Substitutions in a minibinder against a histidine-containing phosphotransfer protein

Target, a histidine-containing phosphotransfer protein from Maleae: MKPPVQIVILYRHAKPLRHSTSLYCFLSLSLSLWRKKMYGARLEQQLYDFTRSLQDQGILDDRFDQLKELDKETPGLAVEVIAMFIRDADYGIEGLERKLFRSKPVLNYPKVTDLTHKLKGISASVGGCRVAAACSELRESSLAYNKEKCFSDFDVVKREYIYLREKLHQILEMERTIIAPYDTKKRRK

Starting minibinder, 64 residues: MSKKDVKKAFREAYKEIKKGKKQGESLSEVEKELKKIFRKYLGKSDSKIVKKLIKFFLGLYAIL

Predicted complex (target, then binder):
Amino acid sequence: MKPPVQIVILYRHAKPLRHSTSLYCFLSLSLSLWRKKMYGARLEQQLYDFTRSLQDQGILDDRFDQLKELDKETPGLAVEVIAMFIRDADYGIEGLERKLFRSKPVLNYPKVTDLTHKLKGISASVGGCRVAAACSELRESSLAYNKEKCFSDFDVVKREYIYLREKLHQILEMERTIIAPYDTKKRRK
Amino acid sequence: MSKKDVKKAFREAYKEIKKGKKQGESLSEVEKELKKIFRKYLGKSDSKIVKKLIKFFLGLYAIL
């Protein structure tokens, strides 16, 4: 979306005309507001394209879209849910790592199953279908008391989560940039 | 509606659907408990946002 050519032309012609101060200020404000609108629209398009790419790659499923639909009723809700997911999933991964690698020779399978089920649920809520599927495999290994498979299944959970977390951090960064694009003092230079 | 209350409501809803899945609760039973949770934490139960939240968590329950 481009600025109206008439506003740009009028602004450039009005700039040297001091007797038209009110017109010059109006045109200057109009261009500034238009530039902010275009910058925001570009950032929103970048966010849309990025999340669409993640969905096309199968990293996010349509539950991410359902989460974003909640923003229409409560602006900022999806950002809060994504941030909550990352915090809770970080704790879940840390807990699983402790139970799998710092426990005695016999694993606490009930605890592994419980932590895995929680991680599956919160991953599914943000559309993290690959993490949720990996959690299902780990849960099955835990219910079967299969120690070696638990280790390999957890490795998959961790890799899928780390990748998803990186992408969700990028989404959060884009969302925060749309709200407060940059340090405006720095941009003016 | 505060972001703190929304976070609490989301957490309790997660706990509820996980519990319901372990206990084999019907969709009707889970929906009833979700309504209680969202009314408790969101206060005014504006039916539009609560309906969307219920739909969201029932859909999640079906895939867990």
């Amino acid at each position: 979306m481009k600025p109206p050519v008439q506003i740009v032309i009028l602004y450039r012609h009005a700039k040297p005309l001091r007797h038209s101060t009110s017109l010059y200020c109006f045109l200057s404000l109009s261009l500034s507001l238009w530039r902010k609108k275009m910058y925001g629209a570009r950032l929103e398009q970048q966010l849309y394209d990025f999340t669409r790419s993640l969905q096309d790659q199968g990293i996010l499923d349509d539950r991410f879209d359902q989460l974003k639909e909640l923003d229409k009723e409560t602006p900022g809700l999806a950002v809060e849910v994504i941030a909550m997911f990352i915090r809770d999933a970080d704790y879940g991964i840390e807990g699983l790592e402790r139970k799998l690698f710092r426990s005695k020779p016999v694993l606490n399978y009930p605890k592994v199953t419980d932590l895995t089920h929680k991680l599956k649920g919160i991953s599914a809520s943000v559309g993290g279908c690959r993490v949720a599927a990996a959690c299902s495999e780990l849960r099955e290994s835990s219910l079967a008391y299969n120690k070696e498979k638990c280790f390999s299944d957890f490795d998959v959970v961790k890799r899928e989560y780390i990748y998803l977390r990186e992408k969700l951090h990028q989404i959060l960064e884009m969302e925060r940039t749309i709200i407060a694009p940059y340090d405006t003092k720095k941009r003016r230079k | 509606m505060s972001k703190k209350d929304v976070k609490k409501a989301f957490r309790e809803a997660y706990k509820e659907i996980k519990k319901g899945k372990k206990q084999g609760e019907s969709l009707s039973e889970v929906e009833k408990e979700l309504k209680k949770i969202f009314r408790k934490y969101l206060g005014k139960s504006d039916s539009k946002i609560v309906k969307k939240l219920i739909k969201f968590f029932l859909g999640l329950y079906a895939i867990l």

The site was mostly helical. The target offered a hydrophobic patch of Leu67, Leu70, Leu77, Val81 and Met84, bordered by acidic Glu73 and Glu80, and a neighbouring helical face running from Asp114 to Ser125. The binder lay across these with its first and third helices.

All structures and changes in binding described here came from computation, and none was checked by experiment. Each step was compared with the reference, meaning the best design up to that point.

1. I49M+L60F altered the binder's third helix, where Ile49 rested against target Glu73, and Leu60 against target Arg63, Ala124 and Ser125. The pair left a much weaker predicted binder and was dropped. The variant could not be placed reliably on the target, so no contacts explained the loss.

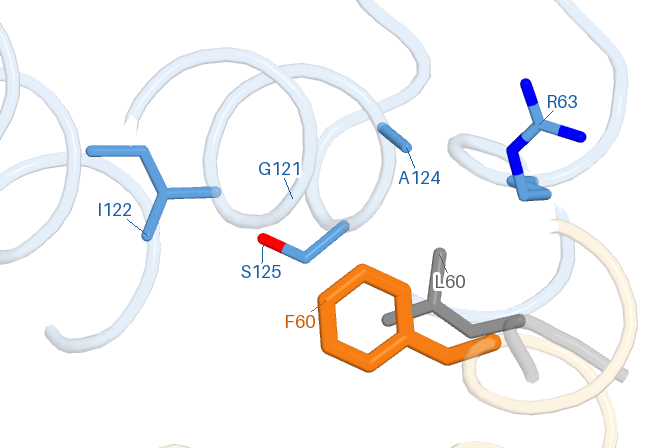
L60F is shown near target Arg63, Ala124 and Ser125, with the old side chain gray, the new one orange and target residues blue. Each close-up shows one of several predicted models, with close polar atoms joined by dashes; only those that persist from model to model count as bonds in the text.

2. R11E reversed a charge in the first helix, where Arg11 lay on target Met84, near Arg87, and formed a salt bridge with target Asp88. Set against the reference, the variant was predicted to bind more weakly. Glu11 kept the Met84 contact but lost the bridge, suggesting that pairing with Asp88 had outweighed any repulsion from Arg87.

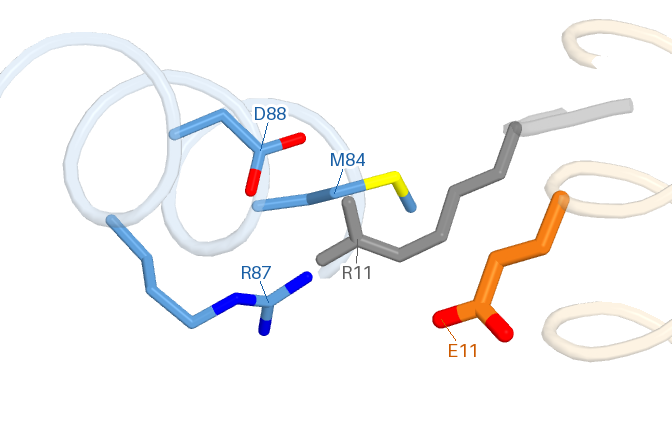
R11E is shown with target Met84, Arg87 and Asp88.

3. K3H+F10M replaced binder Lys3, which had no steady partner, and Phe10, which touched target Val81 and Met84. Introducing them decreased the computed affinity. His3 only grazed target Thr74 and Pro75, while Met10 met target Glu80 and Met84. A flexible chain may have filled the hydrophobic patch less well than the ring, though the two effects were not separated.

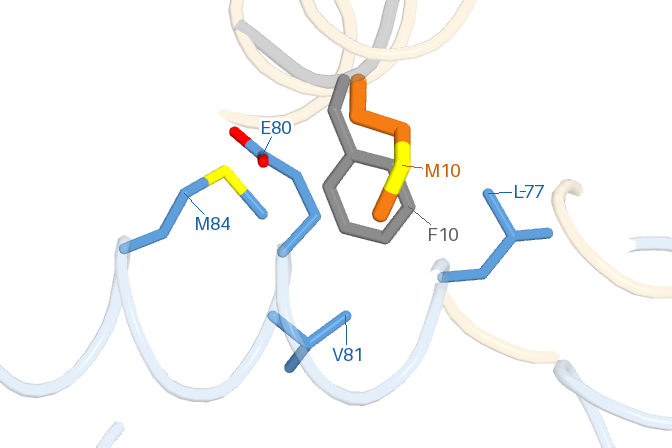
F10M is shown near target Glu80, Val81 and Met84, with the old binder laid onto the new pose.

4. M1P changed the binder's first residue, which had brushed target Thr74. With proline in place, the binder was predicted to outperform the reference, and it became the new one. Pro1 had no lasting contact with the target, so the interface offered no clear explanation.

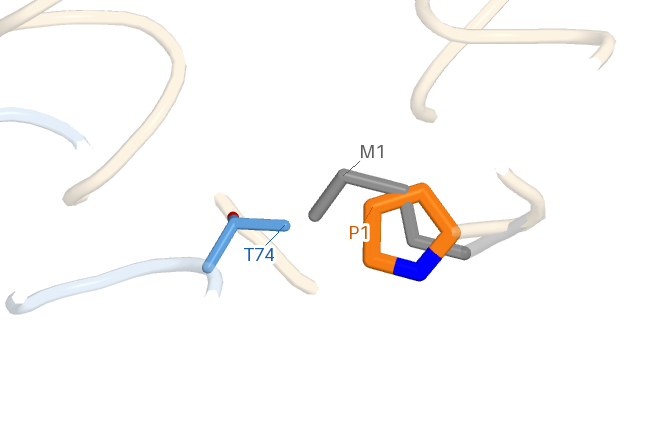
M1P is shown beside target Thr74.

5. I63Q put an amide near the end of the third helix, where binder Ile63 leaned on target Arg63. Modelled engagement with the target likely faded, and isoleucine stayed. Gln63 hydrogen-bonded to that arginine, while binder Lys3 lost a salt bridge to target Glu80. The new bond, competing with water, perhaps repaid less than the nonpolar contact had.

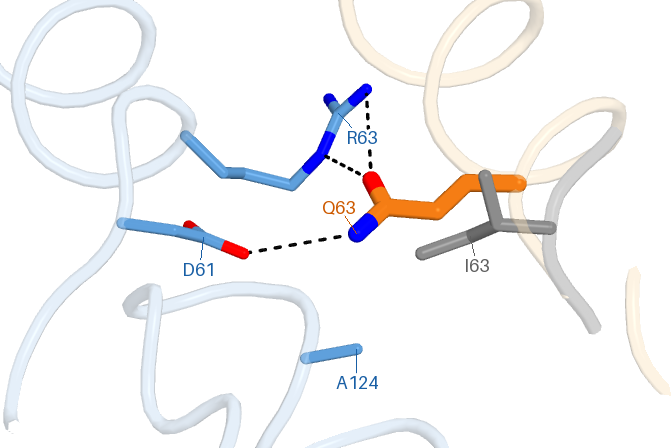
I63Q is shown with target Asp61, Arg63 and Ala124.

6. F56E+L60Q made two binder positions polar: Phe56 had covered target Gln66, Leu67, Leu70 and Ser125, and Leu60 had touched target Ala124 and Ser125. The result was a far weaker predicted binder, which was discarded. No dependable pose emerged. Stripping this much hydrophobic surface from the third helix probably undermined its seating.

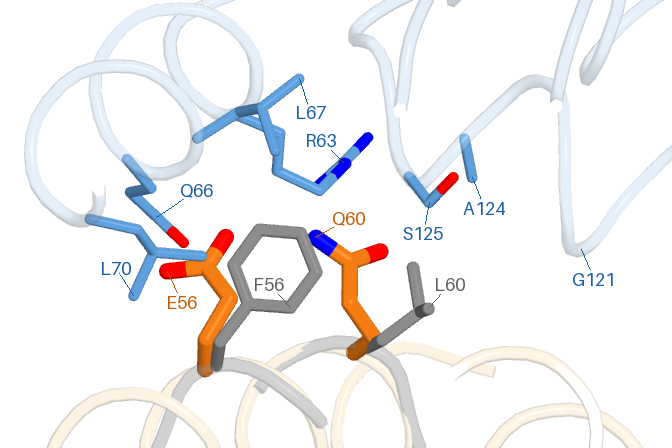
F56E+L60Q is shown laid onto the earlier design's pose, near target Gln66, Leu67, Leu70, Ala124 and Ser125.

7. F10I+L60F removed one ring from the binder and added another. Phe10 had contacted target Leu77, Val81 and Met84, and Leu60 had met target Ala124 and Ser125. Against the reference, the variant was a weaker binder in the prediction. The pose shifted, leaving Ile10 on target Leu77 and Glu80, and Phe60 on target Ser125 alone. Side-chain shape apparently mattered as well as hydrophobicity.

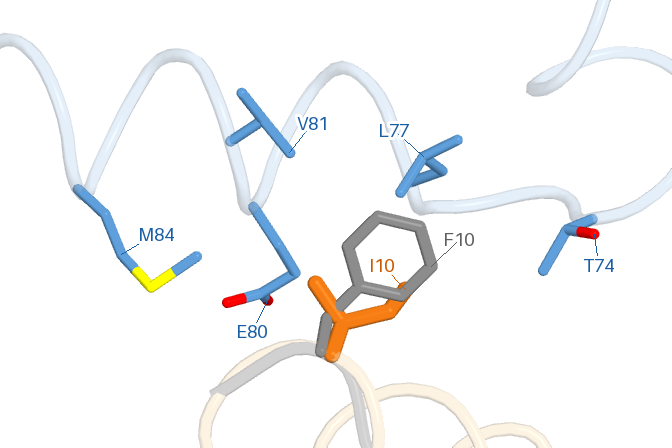
F10I is shown near target Leu77, Glu80, Val81 and Met84, with the old binder laid onto the new pose.

8. K7L replaced binder Lys7, which lay along target Glu80 and Met84 and formed a salt bridge with the glutamate. Introducing leucine increased the predicted affinity, and it was carried forward. Leu7 settled against target Leu77 and Glu80, while binder Lys3 and Val6 gained contacts with the target loop around Thr74. Nonpolar packing at the edge of the patch seemed worth more than the charge pair.

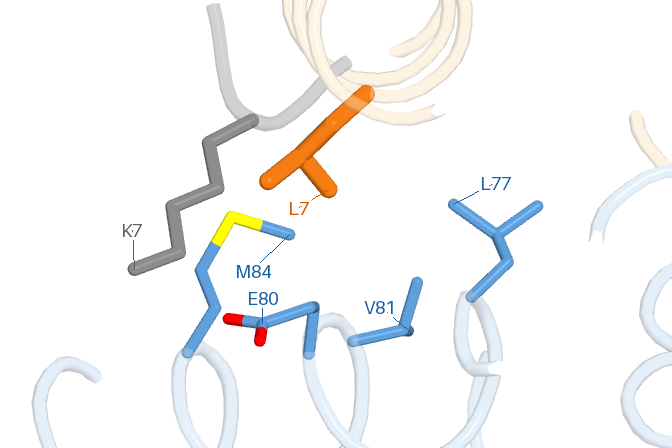
K7L is shown with target Leu77, Glu80, Val81 and Met84.

9. L7Y+I49V enlarged binder Leu7, then on target Leu77 and Glu80, and shortened binder Ile49, on target Glu73. With both in place, the binder fell far below the reference in predicted binding. Tyr7 left Leu77, touching target Glu80 and Met84 and hydrogen-bonding to Arg87; Val49 kept its partner. Binder Lys3 lost its hold on target Thr74, Gly76 and Glu80, so the ring may have pushed that end of the helix away, although valine could also have contributed.

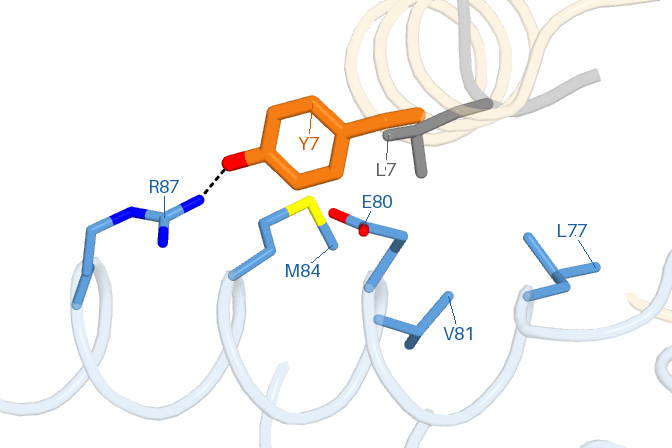
L7Y is shown with target Leu77, Glu80, Met84 and Arg87.

10. F10A+L64R changed binder Phe10, seated on target Val81 and Met84, and the binder's terminal Leu64, which skimmed target His117, Lys120 and Gly121. Modelled engagement likely fell sharply, and the reference stood. Ala10 scarcely reached target Leu77, Arg64 made a backbone hydrogen bond with target Lys120, and the pose moved. Losing the ring's bulk was a plausible cause, but it was not tested alone.

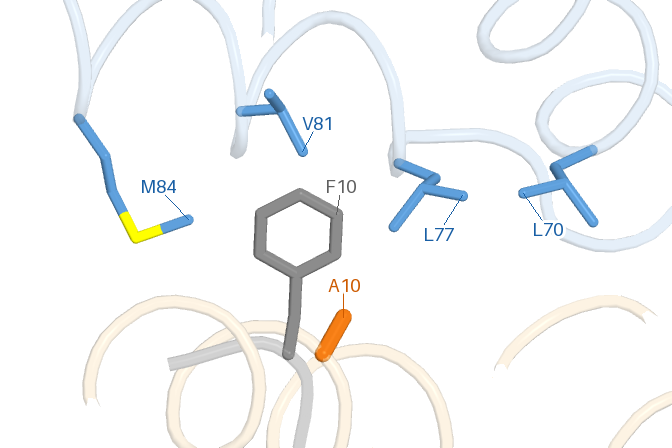
F10A is shown with target Leu70, Leu77, Val81 and Met84.

11. K48Y+L64Y put tyrosines in place of binder Lys48, which touched target Glu73, and the loosely engaged Leu64. These left the binder weaker by prediction and were not kept. Tyr48 still met Glu73, and Tyr64 lay against target His117 and Gly121, hydrogen-bonding to the histidine's backbone. Binder Tyr14 meanwhile traded target Lys118 and Gly121 for Ser125, so the new terminal ring may have competed for the same surface.

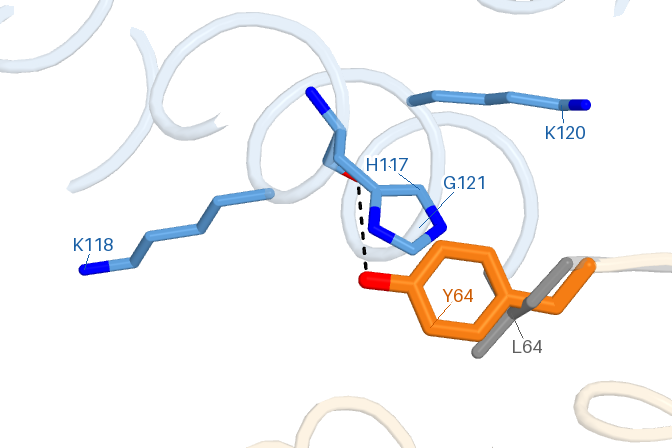
L64Y is shown with target His117, Lys118, Lys120 and Gly121.

12. E12D+K18I changed binder Glu12, which had no regular target contact, and Lys18, which just reached target Lys118. Compared with the reference, the variant was a stronger predicted binder, and both substitutions were retained. Asp12 stayed out of contact, whereas Ile18 nestled against target His117 and Lys118. Replacing a positive charge beside a lysine with a nonpolar group plausibly helped, though a contribution from Asp12 was not excluded.

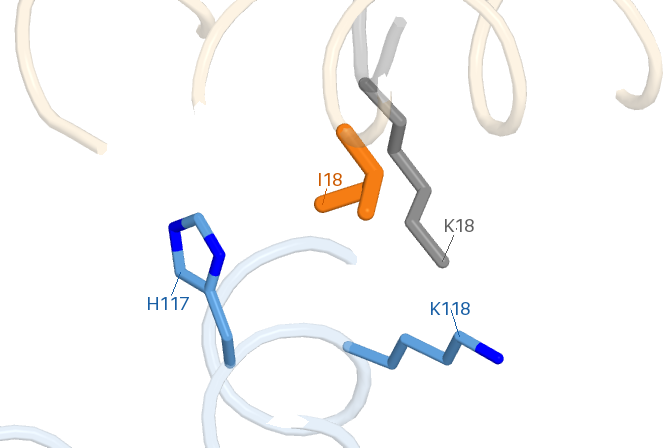
K18I is shown with target His117 and Lys118.

13. L60I moved the branch point of binder Leu60, which contacted target Arg63, Ala124 and Ser125. Introducing it left the computed affinity about unchanged, so leucine remained. Ile60 kept only Ser125, suggesting that an aliphatic residue of this size could serve without every original contact.

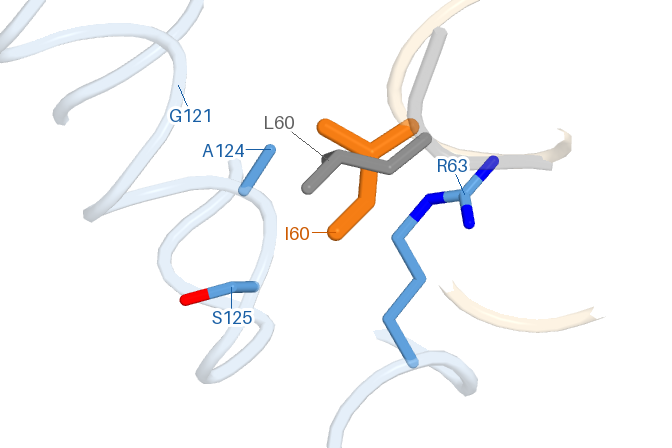
L60I is shown with target Arg63, Ala124 and Ser125.

14. F10H+L60Q placed polar groups at binder Phe10, then on target Leu67, Val81 and Met84, and at binder Leu60, on target Arg63, Ala124 and Ser125. With these in place, the binder was predicted to underperform the reference by a wide margin. His10 retained only Val81, while Gln60 touched Ser125 and hydrogen-bonded to Arg63. That bond presumably could not offset the loss of hydrophobic packing from both helices.

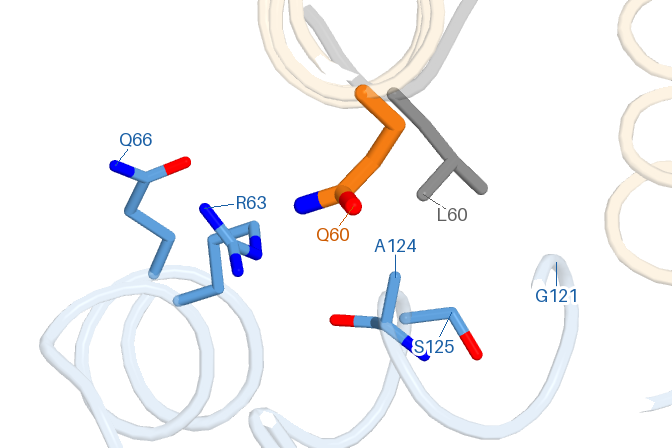
L60Q is shown with target Arg63, Gln66, Ala124 and Ser125.

15. Y14V+K21S shortened two binder side chains. Tyr14 had contacted target Met84, Ile122 and Ser125, hydrogen-bonding to the serine, and Lys21 had rested on target His117. Modelled engagement likely intensified, and the pair entered the reference. Val14 only grazed Ile122, Ser21 gained a hydrogen bond to His117, and binder Leu7 now reached target Val81 and Met84, although binder Arg11 lost its salt bridge. The smaller residues may together have let the first helix settle more snugly.

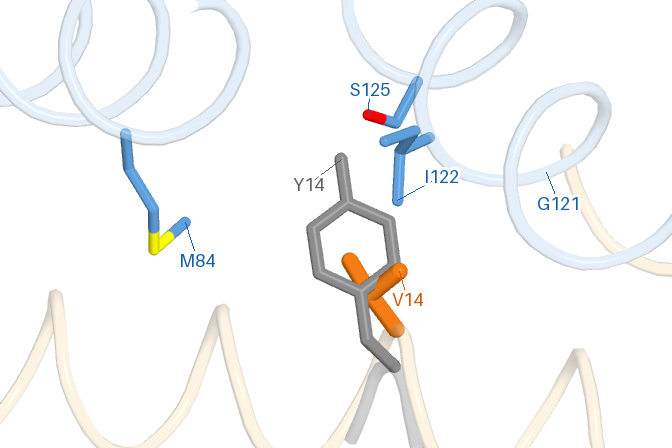
Y14V is shown with target Met84, Gly121, Ile122 and Ser125.

16. I18L exchanged binder Ile18, by then against target Lys118 and Gly121, for its isomer. This left an about equally good predicted binder, and isoleucine stayed. Leu18 touched target His117 and Lys118, so this surface appeared to accept either branching pattern.

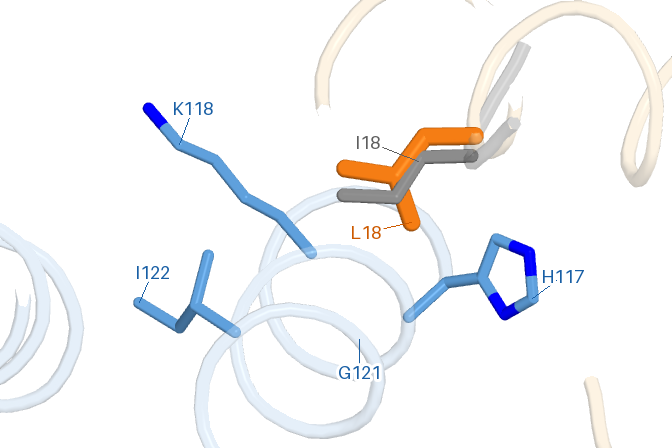
I18L is shown with target His117, Lys118 and Gly121.

The best design came from step 15 and carried M1P+K7L+E12D+Y14V+K18I+K21S. It was predicted to bind far better than the start, and its interface was modelled with confidence.

Final sequence: PSKKDVLKAFRDAVKEIIKGSKQGESLSEVEKELKKIFRKYLGKSDSKIVKKLIKFFLGLYAIL

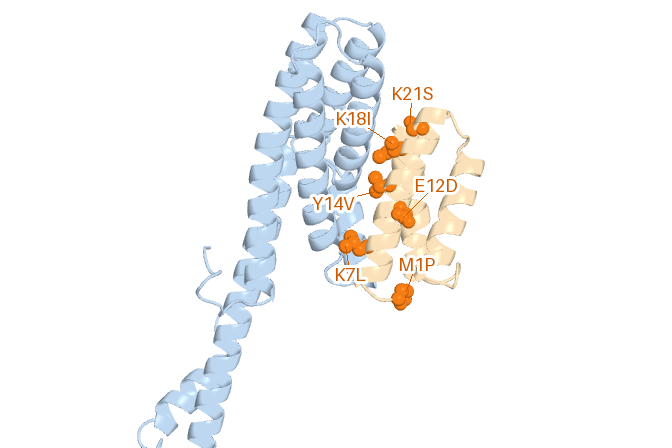
The whole final complex is shown with the target pale blue, the binder pale orange and side chains that differ from the start as orange spheres.

The predictions favored a hydrophobic centre on the binder: Val6, Leu7, Phe10, Leu53 and Phe56 over target Leu67, Leu70, Leu77, Val81 and Met84. They also favored leucine or isoleucine at binder position 60, by target Ser125, and at position 18, by target Lys118. Small residues at binder positions 14 and 21 did well as a pair, with serine bonding to target His117. Around the rim, binder Lys3, Lys22 and Lys52 paired with target Glu80, Asp114 and Glu73, respectively.

The predictions disfavored glutamate at binder position 11 and glutamine at 63. Every variant that replaced Phe10, made position 56 or 60 polar, or put a ring at 7, 60 or 64 also fared worse, though each carried two substitutions. Several of the weaker predicted binders gained a hydrogen bond, so the models favored preserving well-fitted nonpolar packing over trading it for a polar contact.